# Minibinder mutations against a flavin-nucleotide-binding protein

The binder covers a surface formed by a short helix, neighboring strands and loops of a gammaproteobacterial flavin-nucleotide-binding protein. Aliphatic and aromatic side chains lie there beside an arginine and several acidic loop residues.

Target sequence: MTAELSKTQRSTMSRHPERATYERDIAFSILDEGLVAHVGLTTPDGVVVLPMTYARIADKLYLHGAVASRWLASFDEGSDVSVCVTLLDGLVLARSAFSHSMNYRSVVAFGTATTVRDDEEKQKAFKAFLEHMLPGRWDDSRQPNRKEVAATTVLSLRIDEASVKVRSGPPKDTAGDYALTHWAGVIPLSLTSGEPLPDPAMAAPPAVPAYAKDYSRT

Starting design, a helical minibinder of 90 residues: GLSEADRRDLRALRRLFRRLIQAELAANEAELEAVADRIERRLRRLGRRRGLDPKAIFRALWSGDPEAIDRKLGPEAWEAFQEGADDDDR

Backbone model:
């Protein structure tokens, strides 16, 4: 496995190439932090974007979604997809309206999503979906039985034809605008978790587990 | 040529594809399963009449490519398929 993602015509950034990287470790860190993938696919009604949960194991991205993905993946060649995961890090306020931006980290990957048919691989993916969402939860829940595993549709996509785009840092204004006195800077954004809320169906809820109480994506 | 039964199945498949996408966007699992079963039955029936693999029919129709559809299913197959798009059956 090479240290870099594959550059193709569609994975290569031409605008703001200074924001682009093709380093696998950077892509993996973004994918490991994110929670939702936006998956693009072509349909007879045009292009559709579907939010899906996902997890990464090594160079594979596993997707869990809708029953319709069973139909797409039941055919020998699979389905061409694009997958986007984006993290928003801040609002960038420049002196001119034109120079406003955002700080972000995103991965766009392309390829063929195919059905995972091997039961051992499906089980690993099932565990990965849960642990990606909340590390420590797998061992503290009822694990799936054979029927539940068989009923679950899991898609896989190799992480290779992809790119990473990152913006960080302060606003960049036109040189003459730095004399202006309008406030300029960054409003940092972060995803935070609130206090866990027990299921009202529990008559006597146990203490919130430590992994849920201390949860953070950062 | 395409029979009237072939044309009815193509029109119905176009409407079912739209329902499939709408059910997916709405996260409606019961509708997704019902529509998927109906698509499968129509593809198998059309495949038996045309002597074609239902998977190959699905791939051609899902591509939305007029030339691919007509190549797989014969002339005017795209037109018949698109007639289902013109109907608003709610």
């Amino acid at each position: 496995m090479t240290a870099e993602l594959s550059k193709t015509q569609r994975s290569t950034m031409s605008r703001h190439p200074e924001r682009a990287t093709y380093e696998r470790d950077i892509a993996f860190s973004i994918l490991d932090e994110g929670l939702v993938a936006h998956v693009g696919l072509t349909t007879p009604d045009g292009v559709v974007v579907l939010p899906m949960t996902y997890a990464r194991i090594a160079d594979k991205l596993y997707l869990h979604g809708a029953v319709a993905s069973r139909w797409l993946a039941s055919f020998d060649e699979g389905s061409d997809v694009s997958v986007c995961v984006t993290l928003l890090d801040g609002l960038v306020l420049a002196r001119s309206a034109f120079s406003h931006s955002m700080n972000y980290r995103s991965v766009v990957a392309f390829g063929t999503a195919t059905t995972v048919r091997d039961d051992e691989e499906k089980q690993k993916a099932f565990k990965a979906f849960l642990e990606h969402m909340l590390p420590g939860r797998w061992d503290d829940s009822r694990q799936p039985n054979r029927k539940e595993v068989a009923a679950t549709t899991v898609l896989s996509l190799r992480i290779d034809e992809a790119s990473v785009k990152v913006r960080s840092g302060p606003p960049k204004d036109t040189a003459g605008d730095y004399a202006l006195t309008h406030w300029a800077g960054v409003i940092p954004l972060s995803l935070t978790s609130g206090e866990p809320l027990p299921d009202p169906a529990m008559a006597a809820p146990p203490a919130v587990p430590a992994y849920a109480k201390d949860y953070s994506r950062t | 040529g395409l029979s009237e039964a072939d044309r009815r199945d193509l029109r119905a498949l176009r409407r079912l594809f739209r329902r499939l996408i709408q059910a997916e966007l709405a996260a409606n699992e019961a509708e997704l399963e019902a529509v998927a079963d109906r698509i499968e039955r129509r593809l198998r029936r059309l495949g038996r009449r045309r002597g074609l693999d239902p998977k190959a029919i699905f791939r051609a129709l899902w591509s939305g490519d007029p030339e691919a559809i007509d190549r797989k299913l014969g002339p005017e197959a795209w037109e018949a398929f698109q007639e289902g798009a013109d109907d608003d059956d709610r």

All structures and effects reported here come from computational prediction, not measurement. Mutations are always in the binder, and each variant is compared with its parent, the best design up to that point.

## 1. Glu24Met/Gly64Ala

Glu24, in the binder's first helix, rests against target Leu50, while loop residue Gly64 has no steady contact. Placed in the starting design, the pair shifts predicted binding favorably, and this variant becomes the parent.

Met24 now meets target Ala68 and Ala64 meets target Pro44, although binder Arg18 loses its salt bridge to target Asp45. Both mutations plausibly improve nonpolar packing, but this variant cannot separate their contributions.

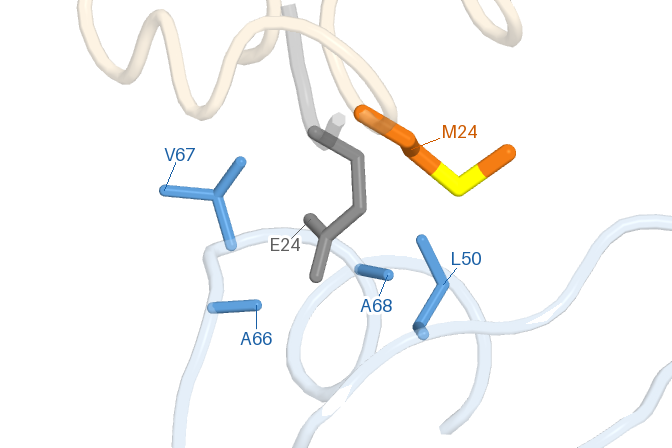
Glu24Met beside target Leu50, Val67 and Ala68, with the old side chain gray, the new one orange and target residues blue. Throughout, dashed lines are the polar contacts of just the one model drawn; the text follows the consensus of the predictions, so the two can differ.

## 2. Arg18Ser

Arg18, in the first helix, only grazes target Asp45 in the parent. Serine keeps predicted affinity near baseline and is not adopted. Ser18 hydrogen bonds to that aspartate, and binder Met24 gains contact with target Trp71. A positive charge at position 18 appears dispensable.

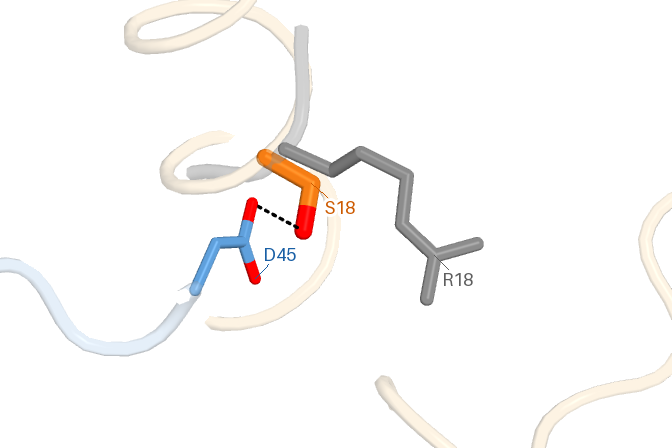
Arg18Ser beside target Asp45.

## 3. Ala27Leu/Glu33Gln

Loop residue Ala27 has no regular partner, whereas Glu33, in the second helix, forms a salt bridge with target Arg70. With both mutations in place, modelled binding is weaker than for the parent.

Leu27 also finds no partner, and Gln33 holds the arginine through a hydrogen bond. Binder Met24 and Leu32 gain packing, while binder Arg59 leaves target Phe75. Losing the charge pair is a plausible cause, though a leucine effect cannot be excluded.

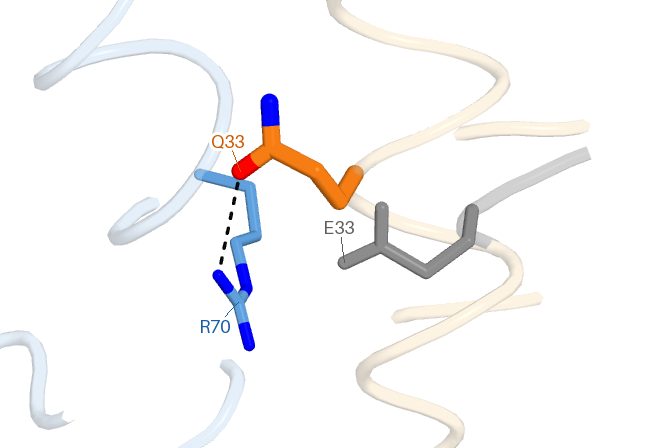
Glu33Gln beside target Arg70.

## 4. Arg18Asn

Asparagine replaces the arginine that brushes target Asp45. The mutation amounts to a large downgrade in predicted binding, and the binder can no longer be placed reliably. Because serine is tolerated here, the parent's marginal contact does not explain the result.

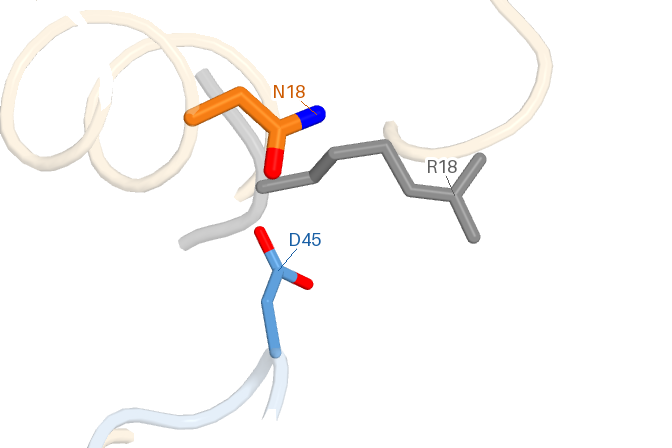
Arg18Asn with target Asp45.

## 5. Ile21Leu

Ile21, in the first helix, lies against target Thr43 and Asp45. Computed affinity after the change to leucine turns out lower.

Leu21 keeps target Asp45 but trades Thr43 for Val48, and binder Arg18 regains its salt bridge. The two side chains are isomers, so the position of the branch probably matters for fitting this target loop.

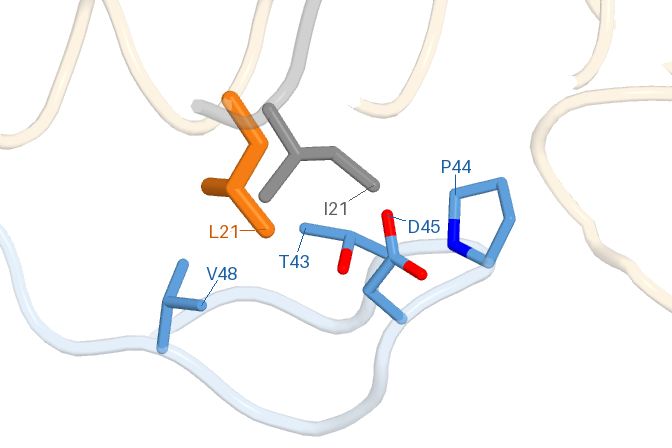
Ile21Leu among target Thr43, Pro44, Asp45 and Val48.

## 6. Arg14Met/Glu29Ala/Lys55Ala

Arg14 in the first helix and Lys55 in the third form salt bridges with target Asp45 and Asp76, respectively. Glu29, in the second, lightly contacts target Val67. The variant's predicted affinity decreases.

Met14 settles against target Pro44, Ala29 remains marginal and Ala55 disengages. Removing positive partners from the target's acidic loops likely costs more than a restored bridge from binder Arg18 to target Asp45 returns, but no single mutation can be blamed.

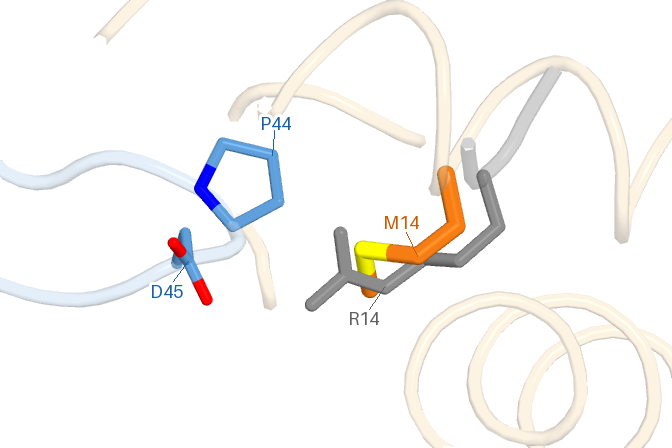
Arg14Met near target Pro44 and Asp45.

## 7. Trp62Phe

Trp62, in the third helix, hydrogen bonds to the backbone of target Thr42 and covers Thr43 and Pro44. Introduced into the parent, phenylalanine shifts predicted binding unfavorably.

Phe62 retains that packing and reaches target Trp71 and Phe75, but it lacks the indole NH needed for the hydrogen bond. Binder Ala64 also loses target Pro44, while binder Arg18 regains its bridge. The missing bond and smaller ring may both contribute.

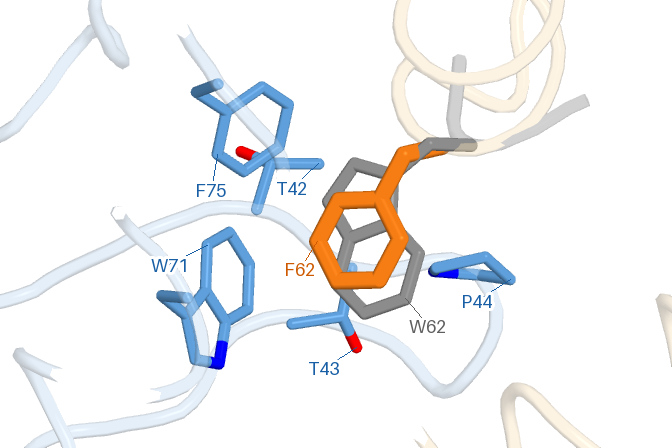
Trp62Phe among target Thr42, Thr43, Pro44, Trp71 and Phe75.

## 8. Arg14Thr/Arg18Val/Glu29Lys

Arg14 pairs with target Asp45, Arg18 skims the same residue, and Glu29 just reaches target Val67. Relative to the parent, these mutations sharply lower predicted affinity.

No dependable bound structure emerges. Removing both arginines near the aspartate may be responsible, although the charge reversal and the placement of β-branched residues in a helix could also matter.

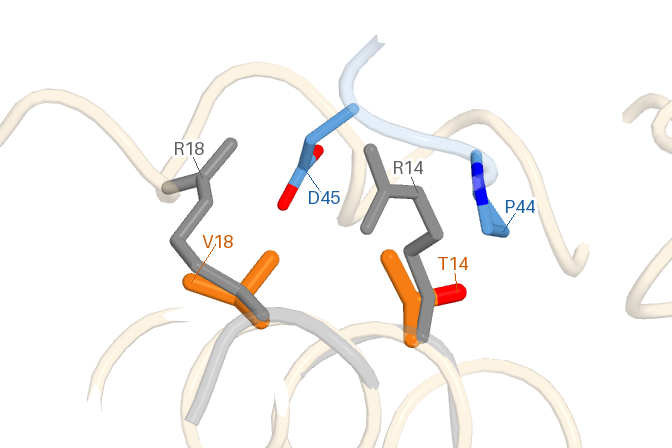
Arg14Thr/Arg18Val near target Pro44 and Asp45, with the variant laid onto the parent's pose.

## 9. Leu25Asp/Glu33Met/Ala64Gln

Leu25, in the first helix, contacts target Val48, Glu33 pairs with target Arg70, and Ala64 sits against target Pro44. With these mutations, binding is expected to be far weaker than for the parent.

The binder's placement is too uncertain to assign contacts. Possible causes include a charge facing valine, a lost salt bridge and crowding beside proline.

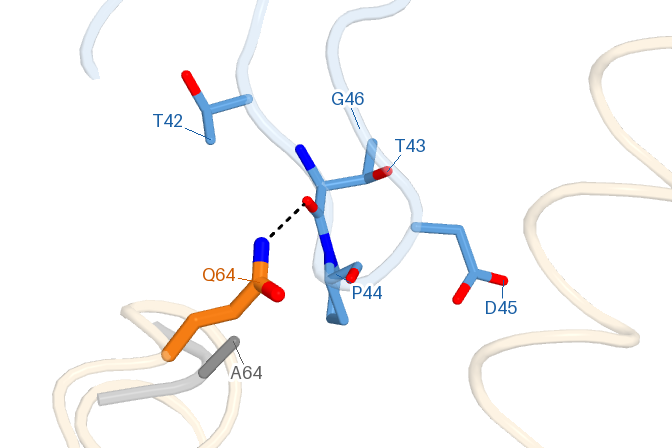
Ala64Gln beside the target segment from Thr42 to Gly46.

## 10. Leu25Pro/Glu29Tyr/Ala36Leu

Leu25 leans on target Val48, while Glu29 and Ala36, in the second helix, make glancing contact with target Val67 and Trp71, respectively. The combination is a major predicted downgrade to binding, with no trustworthy complex. Proline may distort the first helix, but its effect cannot be separated from the added bulk elsewhere.

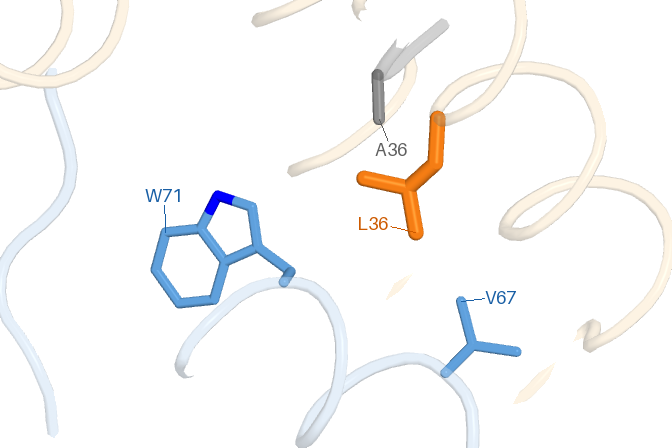
Ala36Leu with target Val67 and Trp71.

## 11. Leu20Glu/Met24Glu/Glu33Ala

Leu20, in the first helix, touches target Trp71, Met24 touches target Ala68, and Glu33 bridges to target Arg70. Modelled affinity following these mutations turns out lower.

Glu20 contacts target Ala68 and Ser69, hydrogen bonding to the latter's backbone. Glu24 meets target Leu50 and Ala66, Ala33 has no stable partner, and binder Pro54 and Lys55 reach target Trp71. These new contacts apparently do not offset the lost salt bridge and the charges placed against a largely nonpolar patch.

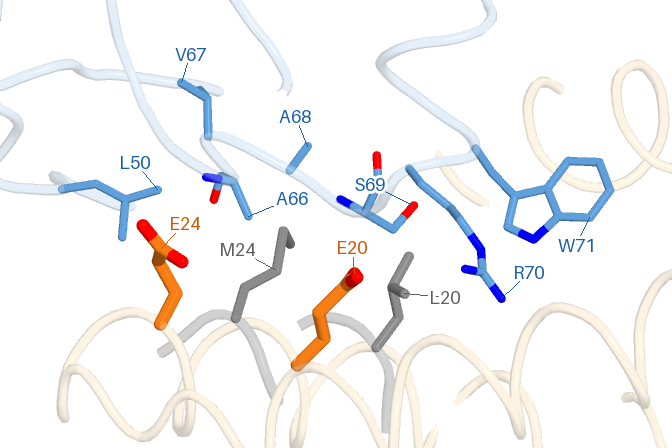
Leu20Glu/Met24Glu near target Leu50, Ala66, Ala68, Ser69 and Trp71.

## 12. Arg8Glu/Leu20Thr/Phe58Met

Arg8 makes no consistent target contact. Leu20 and third-helix Phe58 both touch target Trp71, and Phe58 also meets target Phe75. The variant's predicted affinity increases, and it becomes the parent.

Glu8 remains unengaged, Thr20 keeps target Trp71, and Met58 lies against target Ser74 and Phe75. Binder Met24 gains target Val67 and Trp71, and binder Arg18 bridges to target Asp45. Smaller or more flexible side chains may let the helices seat better, though no mutation is tested alone.

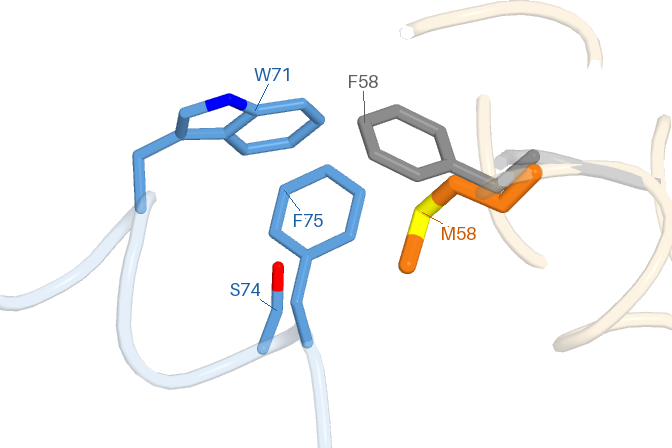
Phe58Met beside target Trp71, Ser74 and Phe75.

## 13. Arg59Gln

Arg59, in the third helix, lies along target Glu77 and forms a salt bridge with it. Glutamine leaves predicted binding about where it was, so the parent stands.

Gln59 contacts target Phe75 and Glu77 and hydrogen bonds to the backbone of Glu77 and Gly78, while binder Phe81 reaches target Pro44. These interactions may compensate for the lost charge pair.

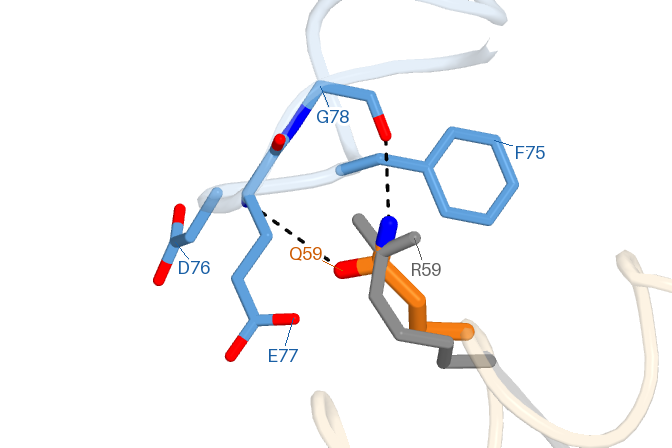
Arg59Gln along the target loop from Phe75 to Gly78.

## 14. Ala36Gln

In the current parent, Ala36 has no persistent target contact. Against that baseline, glutamine raises computed affinity and is carried forward.

Gln36 reaches target Trp71, as does binder Phe17. The longer side chain probably fills space beside the indole ring, while its polar tip can tolerate solvent.

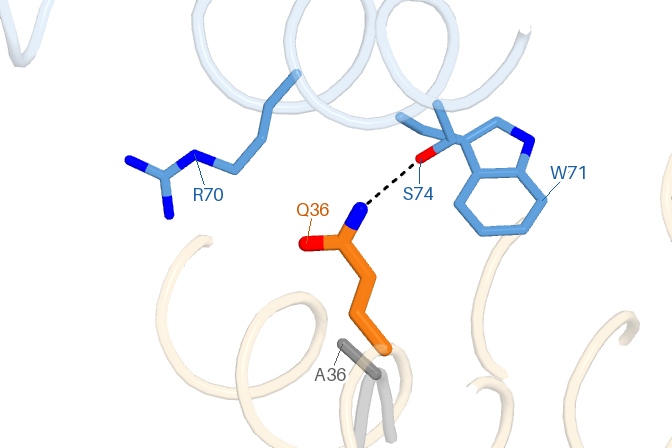
Ala36Gln near target Arg70, Trp71 and Ser74.

## 15. Met24Glu

Met24 now nestles among target Leu50, Val67, Ala68 and Trp71. With glutamate in its place, predicted binding is far weaker than for the parent.

Glu24 retains only target Ala68. Binder Phe17 and Lys55 lose packing, although Arg18 and Arg59 gain some. This single mutation isolates the value of methionine here, and the likely explanation is that a carboxylate is costly to bury in a hydrophobic pocket.

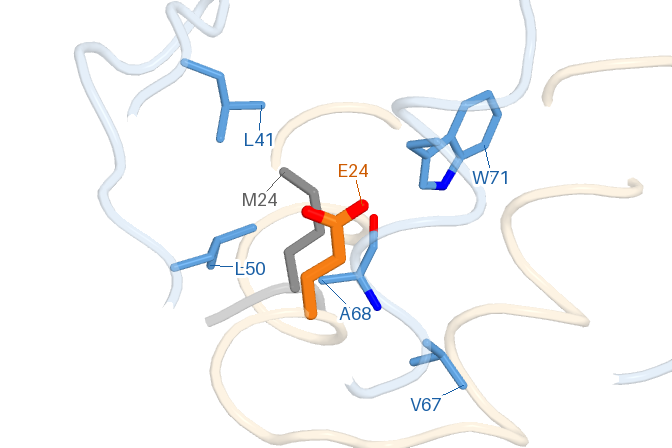
Met24Glu among target Leu41, Leu50, Val67, Ala68 and Trp71.

## The resulting design

Variant 14 is the best overall, with predicted binding far better than that of the starting design and a confidently modelled interface. It carries Arg8Glu/Leu20Thr/Glu24Met/Ala36Gln/Phe58Met/Gly64Ala.

Final sequence: GLSEADREDLRALRRLFRRTIQAMLAANEAELEAVQDRIERRLRRLGRRRGLDPKAIMRALWSADPEAIDRKLGPEAWEAFQEGADDDDR

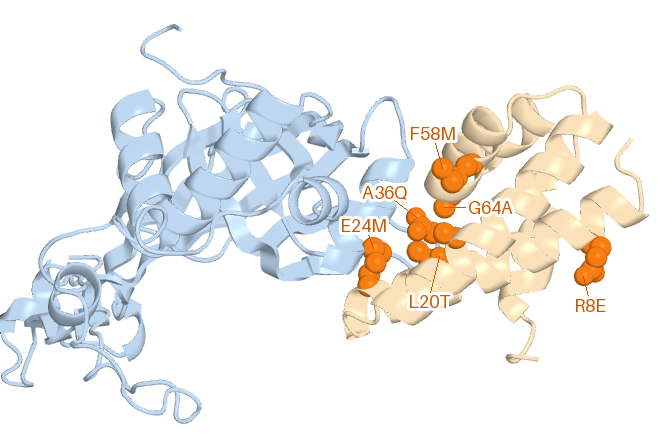
The final complex, with the target pale blue, the binder pale orange and side chains that differ from the start as orange spheres.

## What the target favors

The predictions favor uncharged packing around target Trp71, supplied by binder Phe17, Thr20, Met24, Leu32, Gln36, Ile39 and Trp62. Single mutations support hydrophobic methionine over glutamate at position 24 and the longer glutamine over alanine at 36. Against the target's Thr43 to Asp45 loop, they support β-branched Ile21 and the large ring of Trp62, where even conservative replacements fare worse. Met58 and Ala64 also pack at the interface, but are supported only in combination with other mutations.

Around this core, the favored design pairs binder Arg14 and Lys55 with target Asp45 and Asp76, and binder Glu29 and Glu33 with target Arg70. Binder position 59 accepts arginine or glutamine, and position 18 accepts arginine or serine.

The predictions argue most clearly against Glu24 and Asn18 in the binder. With less certainty, because the mutations come in groups, they also discourage replacing Leu25 with aspartate or proline and removing the charges at positions 14, 33 and 55.